A minibinder at the surface of TnpV

The starting design is a helical minibinder of 93 residues, set against the TnpV protein of Lacrimispora.

Target sequence: MMDKEMIQTVLTEEKREYYTDPDSGLRCFDENELTYVEEPESGIFYPNIVMEESEQSLSKWGMMRLNYIKDHKNVLWSELTLTMKLYQHCLDVQEEALEMHQQLLEKRIEPYRHLQSEDYFTYLQTLNNMINQVDEIVANELIYV

Starting binder: MSAEERALRRALSRLSRAALFALWLLRRGGDPREILELLEKRFGESENRLDRSFVEQFREAVEDDDDDDGEEVRKMLRNAINNARLLIRAIAR

Predicted starting complex, target first:
């Protein structure tokens, strides 16, 4: 394995020439063209790697679920955090909420579609009212439970 | 921030760095089984339930990687990092 030397570097306790990073205050050493930074609790040195951002993040509904669990569902919060499932749970709820919102809105706006060409201003007011109503339904059905 | 929240934040930071390292090793052709050995040695017998859960999920991903392409393992690691970042941010708020 090309990276066996890097795995061995993490596993070994060989003596190295350490220095302190002036910005972080953490102990470091350089080996194999990498900088290794000490994790203070464990004393293990890890390569200083910057992870690219995730392609998938929570949007409005997922963040609403997160905040609700944190504030109002202490047992669920504890279970999800201790099992590393919080992100996936909020993401699943987010996807369900988006689907429900789309389906409910399409059904509720259907009687008023003619206004789009006949009275555009009234159409926009009606659409905004329907969106707000559907938002409340989705939140009560999927977020605030 | 309470003492419990600081301990959780430290554990999440520790696991995020371990997950980043594992993902980096995989991208460079690292053997998932050798990486699992590293993680089991470091976290497998930890008193911290979060550490043990991380190693268990990694082990399951290695076992579920039917095509040996590493995708299940990389997916598990990305999810672990996203979970840690989300929770650290939520604790800070």
């Amino acid at each position: 394995m090309m990276d066996k030397e890097m795995i061995q570097t993490v596993l070994t306790e060989e003596k190295r020439e350490y220095y302190t990073d002036p910005d972080s205050g953490l102990r470091c050493f350089d080996e194999n063209e990498l900088t290794y930074v000490e994790e203070p609790e464990s004393g293990i040195f890890y390569p200083n790697i910057v992870m690219e951002e995730s392609e998938q993040s929570l949007s409005k509904w997922g963040m609403m679920r997160l905040n609700y669990i944190k504030d109002h569902k202490n047992v669920l919060w504890s279970e999800l955090t201790l099992t590393m499932k919080l992100y996936q749970h909020c993401l699943d709820v987010q996807e369900e909420a988006l689907e429900m919102h789309q389906q409910l809105l399409e059904k509720r706006i259907e009687p008023y579609r003619h206004l789009q060409s006949e009275d555009y201003f009234t159409y926009l007011q009606t659409l905004n009212n329907m969106i707000n109503q559907v938002d409340e339904i989705v939140a009560n059905e999927l977020i605030y439970v | 921030m309470s003492a419990e929240e600081r301990a959780l934040r430290r554990a999440l930071s520790r696991l995020s760095r371990a997950a980043l390292f594992a993902l980096w090793l995989l991208r460079r052709g690292g053997d998932p089984r050798e990486i699992l050995e590293l993680l089991e040695k470091r976290f497998g017998e930890s008193e911290n339930r979060l550490d043990r859960s991380f190693v268990e999920q990694f082990r399951e991903a290695v076992e579920d990687d039917d095509d040996d392409d590493g995708e299940e393992v990389r997916k598990m690691l990305r999810n672990a990092i996203n979970n840690a970042r989300l929770l650290i941010r939520a604790i800070a708020r």

All structures and outcomes here come from computed models assessed at the interface, and none has been measured.

On binder helix 1, R10, R14 and R17 face target E39 and E41, while L20, F21, L23 and W24 cover a nonpolar surface that includes target V10, Y46, I49 and M51. Helix 2 meets the target's N-terminal helix, and helix 3 lies against target L82 to M84. On helix 4, binder N83 hydrogen-bonds to the target backbone, and binder L86 and L87 rest among leucines and aromatic side chains. This design is the current lead at the outset.

Design 1. L25I and R78K replace a helix 1 leucine lying against target D3 and I7, and a helix 4 arginine grazing target M51. By the model's reckoning, the variant is about as good a binder as the current lead. Neither new residue holds a steady contact, which suggests that the old contacts are dispensable. The lead stays unchanged.

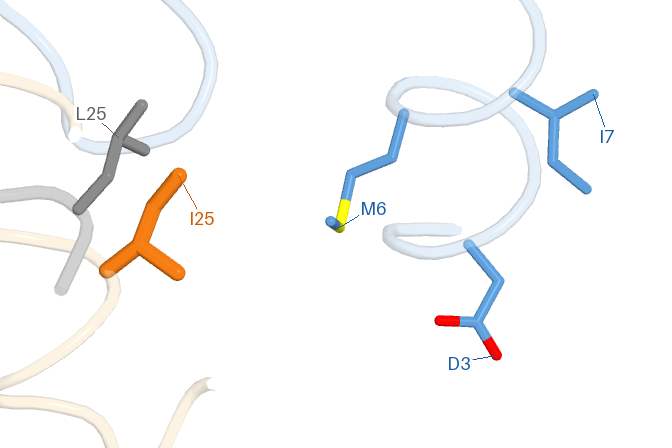
L25I near target D3, M6 and I7, with the old side chain gray, the new one orange and target residues blue. Dashes in these pictures mark polar contacts in a single prediction; some don't hold up in repeat predictions, and the text doesn't count them.

Design 2. F21Y adds a hydroxyl to a helix 1 ring that touches target V10, Y46 and P47. Relative to the current lead, the replacement hardly alters the predicted association. The tyrosine keeps target V10 and P47 and exchanges Y46 for I7 and I49, so either ring seems to suit this surface.

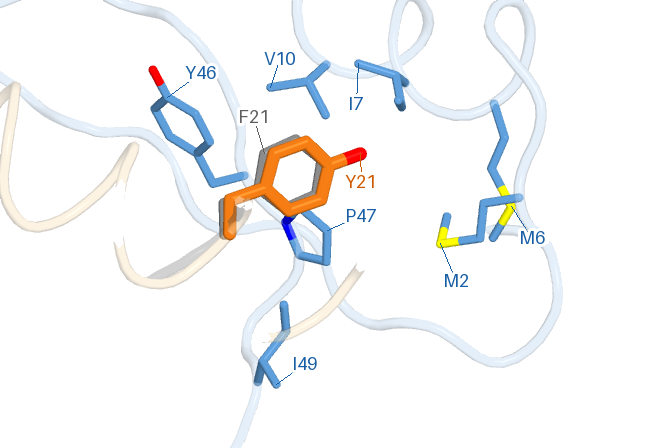
F21Y among target I7, V10, Y46, P47 and I49.

Design 3. N83V replaces the helix 4 asparagine that rests on target M84 and Y87 and hydrogen-bonds to the backbone of target L86 and Y87. This binder should bind less avidly than the current lead. Its placement is uncertain, but valine's side chain cannot form those hydrogen bonds, a likely reason for the loss.

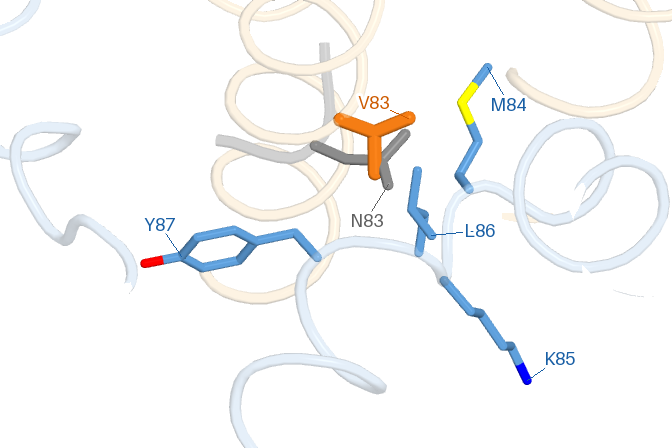
N83V beside target M84, K85, L86 and Y87.

Design 4. L15K changes a helix 1 leucine that brushes target M84, and L38M a helix 2 leucine seated on target V10 and L11. With both in place, the binder is predicted to underperform the current lead. No reliable arrangement emerges. A charge at a nonpolar site may be costly, but its effect cannot be separated from the methionine's.

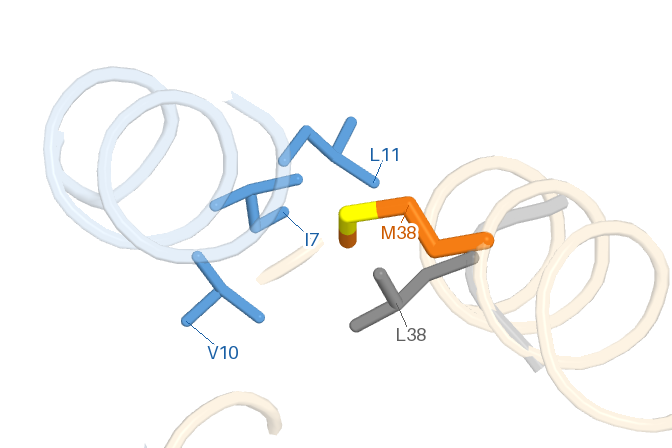
L38M near target I7, V10 and L11, with the variant superimposed on the earlier design's pose.

Design 5. R14Y removes a helix 1 arginine that touches target E39 and forms a salt bridge with E41, while R42K shortens a helix 2 side chain resting on target I44. The model rates this variant about level with the current lead. Binder Y14 lies against target Y46, and K42 finds no lasting partner. The new ring contact may offset what is lost.

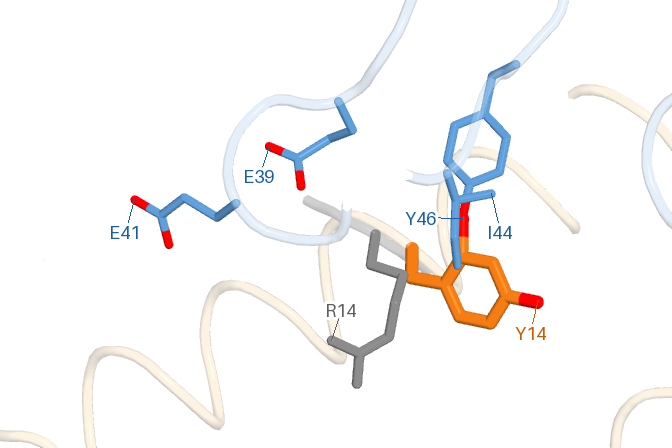
R14Y with target E39, E41, I44 and Y46.

Design 6. R28L and R49N replace a helix 1 arginine skimming target M6 and a helix 3 arginine lying on target L82. Relative to the current lead, the pair weakens the modelled association. The binder has no dependable pose, so contacts cannot explain the decline or assign it to either replacement.

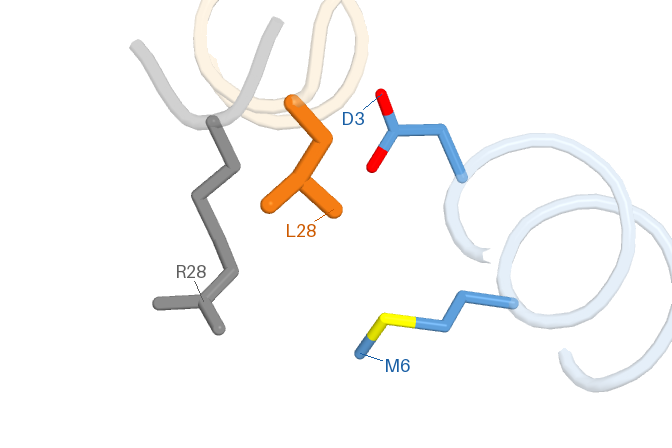
R28L near target D3 and M6.

Design 7. L38I moves the branch point of the helix 2 side chain that meets target V10 and L11. The resulting binder should bind about as avidly as the current lead. The isoleucine touches target I7 and L11; elsewhere, binder W24 reaches target M51 and binder R89 pairs with target E55. The site appears to accept either aliphatic shape.

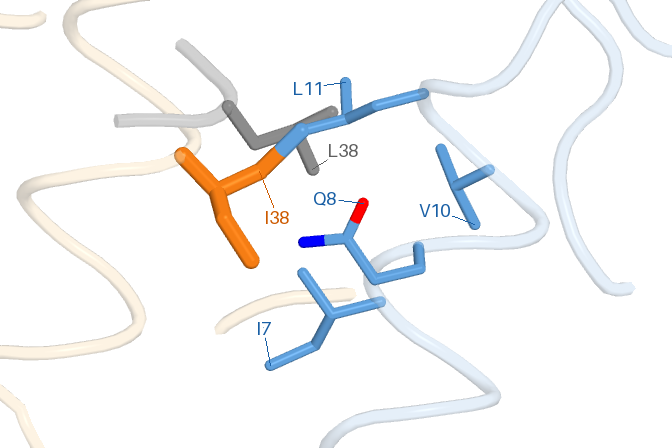
L38I beside target I7, Q8, V10 and L11.

Design 8. G29W enlarges a loop glycine in slight contact with target D3, and N83K replaces the asparagine bonded to the backbone of target L86 and Y87. With these in place, the binder is expected to fall short of the current lead. Its position is unresolved. Loss of the N83 amide would fit design 3, although the bulky tryptophan may also contribute.

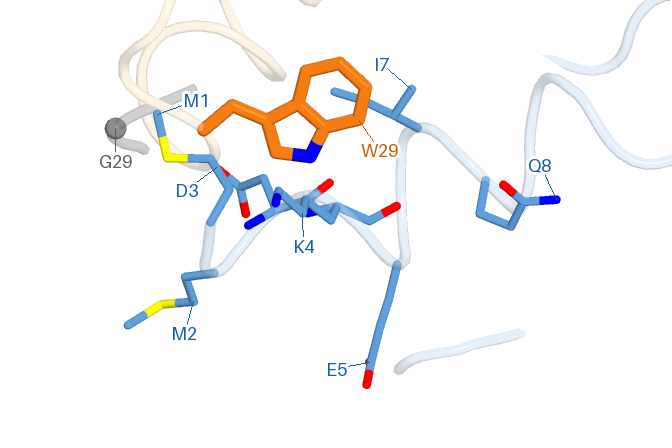
G29W near target M2, D3, K4 and I7, with the variant overlaid on the earlier design's pose.

Design 9. R14L replaces the arginine facing target E39 and E41, and R85Y a helix 4 arginine that just reaches target S54. By the model's reckoning, the variant binds about as well as the current lead. Binder L14 settles against target Y46, while Y85 has no stable contact. As in design 5, nonpolar packing may compensate for the missing salt bridge.

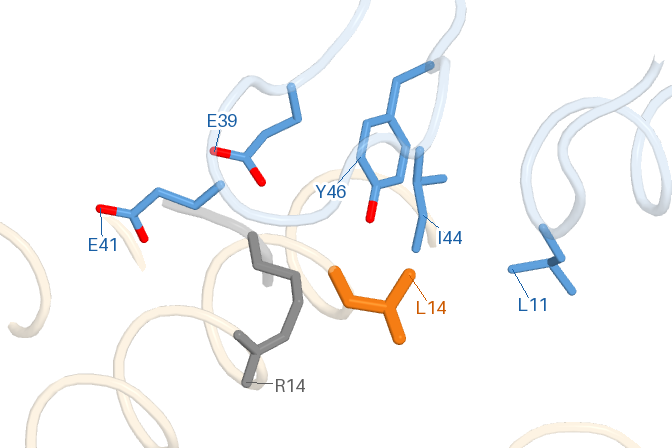
R14L among target E39, E41, I44 and Y46.

Design 10. A18K lengthens a helix 1 alanine lightly touching target Y46, and E34Q neutralizes a helix 2 glutamate paired with target K4. Together they weaken the computed association relative to the current lead. The bound geometry is uncertain. The lysine may crowd the interface, or the lost charge pair may matter, although designs 1, 2 and 9 lose that glutamate's packing without evident cost.

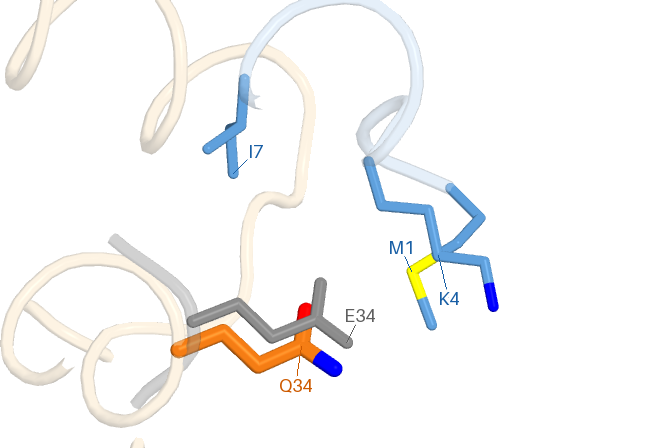
E34Q near target M1, K4 and I7.

Design 11. D31Y replaces a binder loop aspartate that has no regular contact with the target. The variant should bind about as avidly as the current lead. The tyrosine is equally unengaged, probably because this position lies outside the interface.

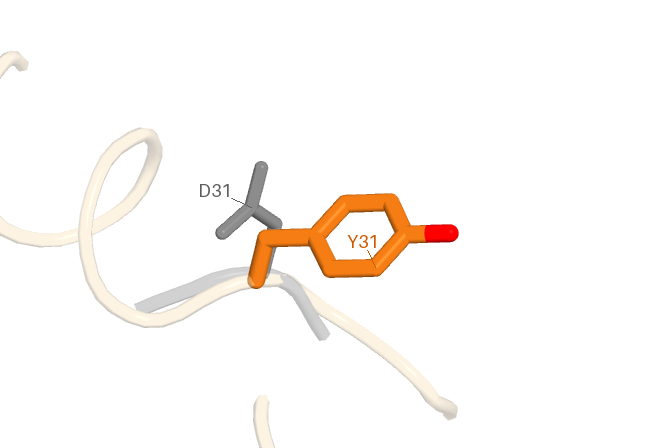
D31Y, with the old binder overlaid on the new pose and no target residue near enough to draw.

Design 12. S53G trims a helix 3 serine grazing target L82 and T83, and N82A a helix 4 asparagine resting on target Y87. With both replacements, the binder underperforms the current lead in the model. It cannot be placed with confidence. Glycine may loosen the helix and alanine may give up useful packing, but neither effect is isolated.

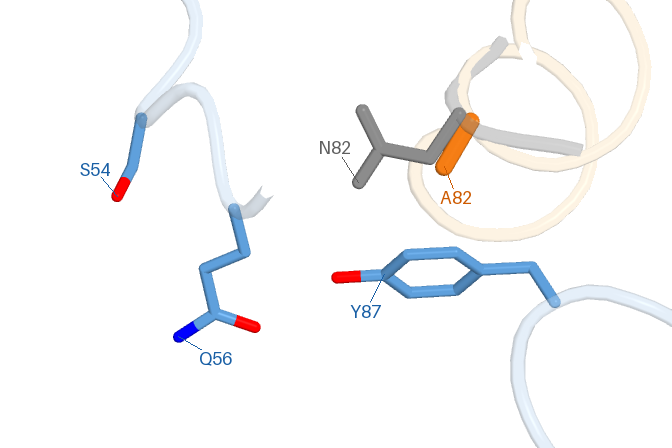
N82A near target S54, Q56 and Y87.

Design 13. D31R reverses the charge of the binder's unengaged loop aspartate. The model judges the variant roughly as good a binder as the current lead. The arginine also lacks a steady partner, and contacts elsewhere are both gained and lost. Together with design 11, this suggests a position indifferent to charge and size.

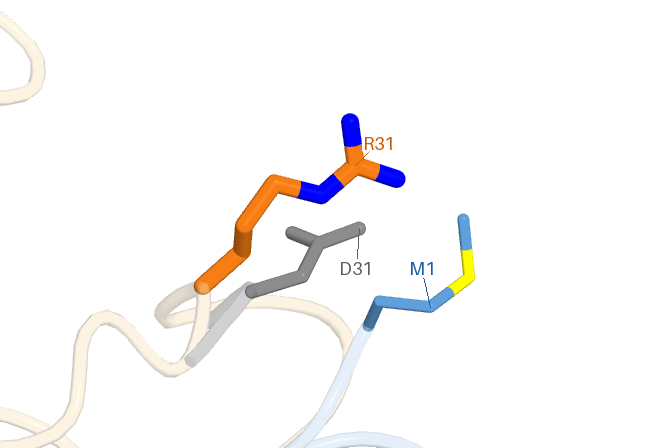
D31R with target M1.

Design 14. L20A shortens a helix 1 leucine that lies on target M51. Relative to the current lead, the predicted association is essentially unaltered. The pose is doubtful, however, so this is only tentative evidence that the leucine can be spared.

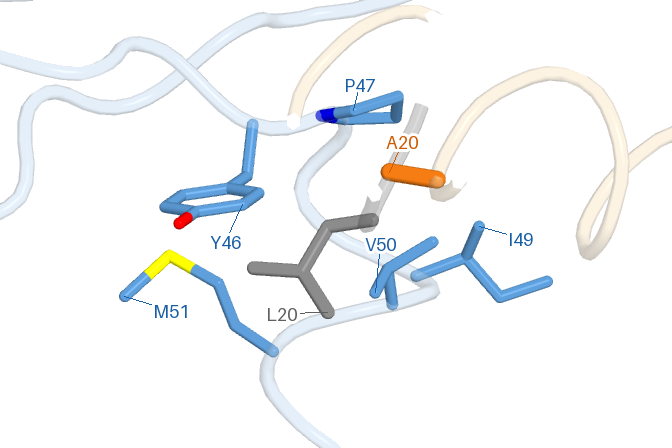
L20A beside target Y46, P47, I49 and M51.

Design 15. R14E reverses the charge of the helix 1 arginine that touches target E39 and pairs with E41. This binder should bind far more avidly than the current lead, and takes its place. Binder E14 lies against target E39 and Y46 and hydrogen-bonds to target S42 and Y46. Binder R17 gains hydrogen bonds to the backbone of target V37 and Y46, and binder L15 meets target M84, while binder L50 leaves target L82. Tyrosine and leucine at position 14 also reach Y46 in designs that show no gain, so the new hydrogen bonds probably supply the advantage, outweighing repulsion from target E39.

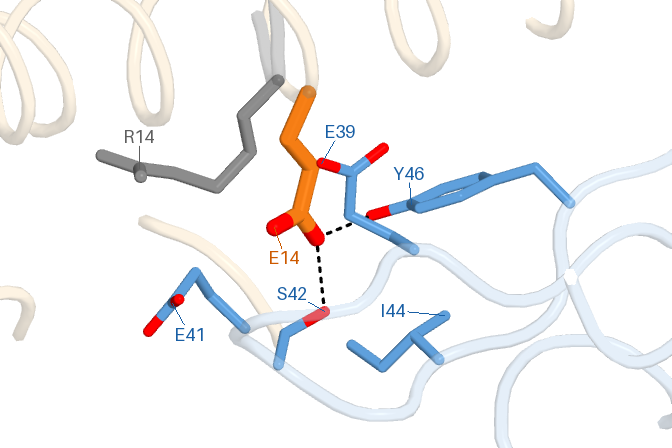
R14E among target E39, E41, S42, I44 and Y46.

Design 16. L86D, added to the lead carrying E14, replaces a helix 4 leucine nestled among target L58, L66, L86 and Y87. With it in place, the binder is predicted to fall far below the current lead. The aspartate keeps only target L58, and binder A90 loses its backbone hydrogen bond to target K70, although it now touches target L66. A short, charged side chain probably fills this hydrophobic pocket poorly and is costly to strip of water.

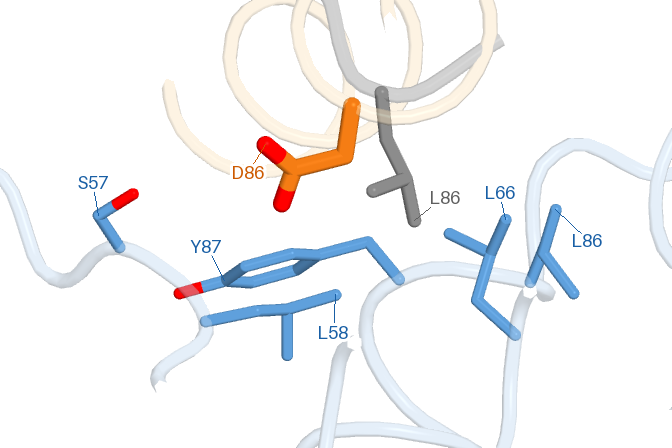
Binder L86D among target L58, L66, L86 and Y87.

Design 17. L87V shortens a helix 4 leucine touching target W77, T81 and L86, and A90E extends a nearby alanine whose backbone hydrogen-bonds to target K70. By the model's reckoning, the variant is a stronger binder than the current lead, and both replacements are kept. Binder V87 retains only target T81. Binder E90 preserves the backbone bond, lies along target L66, K70 and W77, and adds a salt bridge to K70, while binder L50 regains target L82. The glutamate may use room that the valine frees, but neither replacement is tested alone.

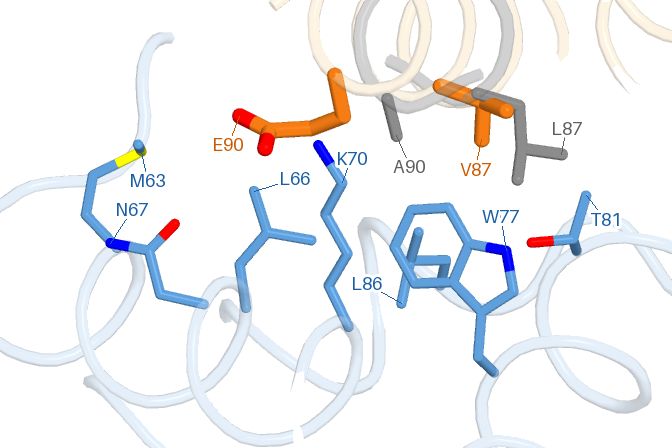
A90E and L87V with target L66, K70, W77, T81 and L86.

The best design overall is design 17, which carries R14E, L87V and A90E. Its interface is modelled with confidence, and it is predicted to bind far better than the start.

Final binder: MSAEERALRRALSELSRAALFALWLLRRGGDPREILELLEKRFGESENRLDRSFVEQFREAVEDDDDDDGEEVRKMLRNAINNARLVIREIAR

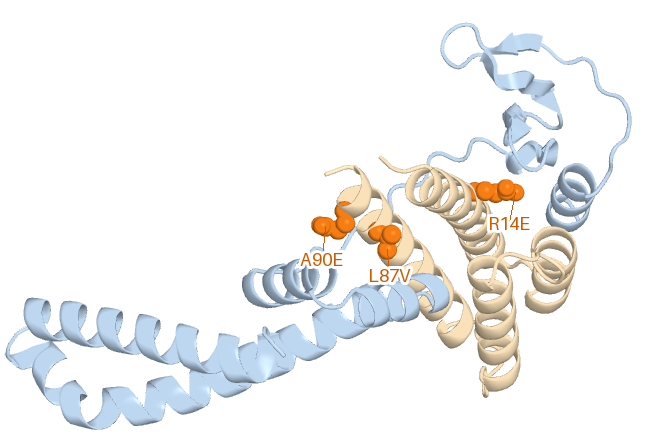
The whole final complex, with the target pale blue, the binder pale orange and side chains changed from the start as orange spheres.

The predictions favor a binder that combines nonpolar packing with well-placed polar groups. On helix 1, they favor glutamate at position 14, hydrogen-bonded to target S42 and Y46 despite the acidic surroundings. On helix 4, they favor asparagine at 83 for the target backbone, leucine at 86 for the hydrophobic pocket, and valine at 87 together with glutamate at 90, which pairs with target K70. Binder position 21 accepts phenylalanine or tyrosine, 38 accepts leucine or isoleucine, and 31 is permissive. The models argue against aspartate at binder position 86 and against giving up the amide at 83. Less certainly, since each comes with another replacement, they also disfavor lysine at binder positions 15 and 18 and glycine at 53.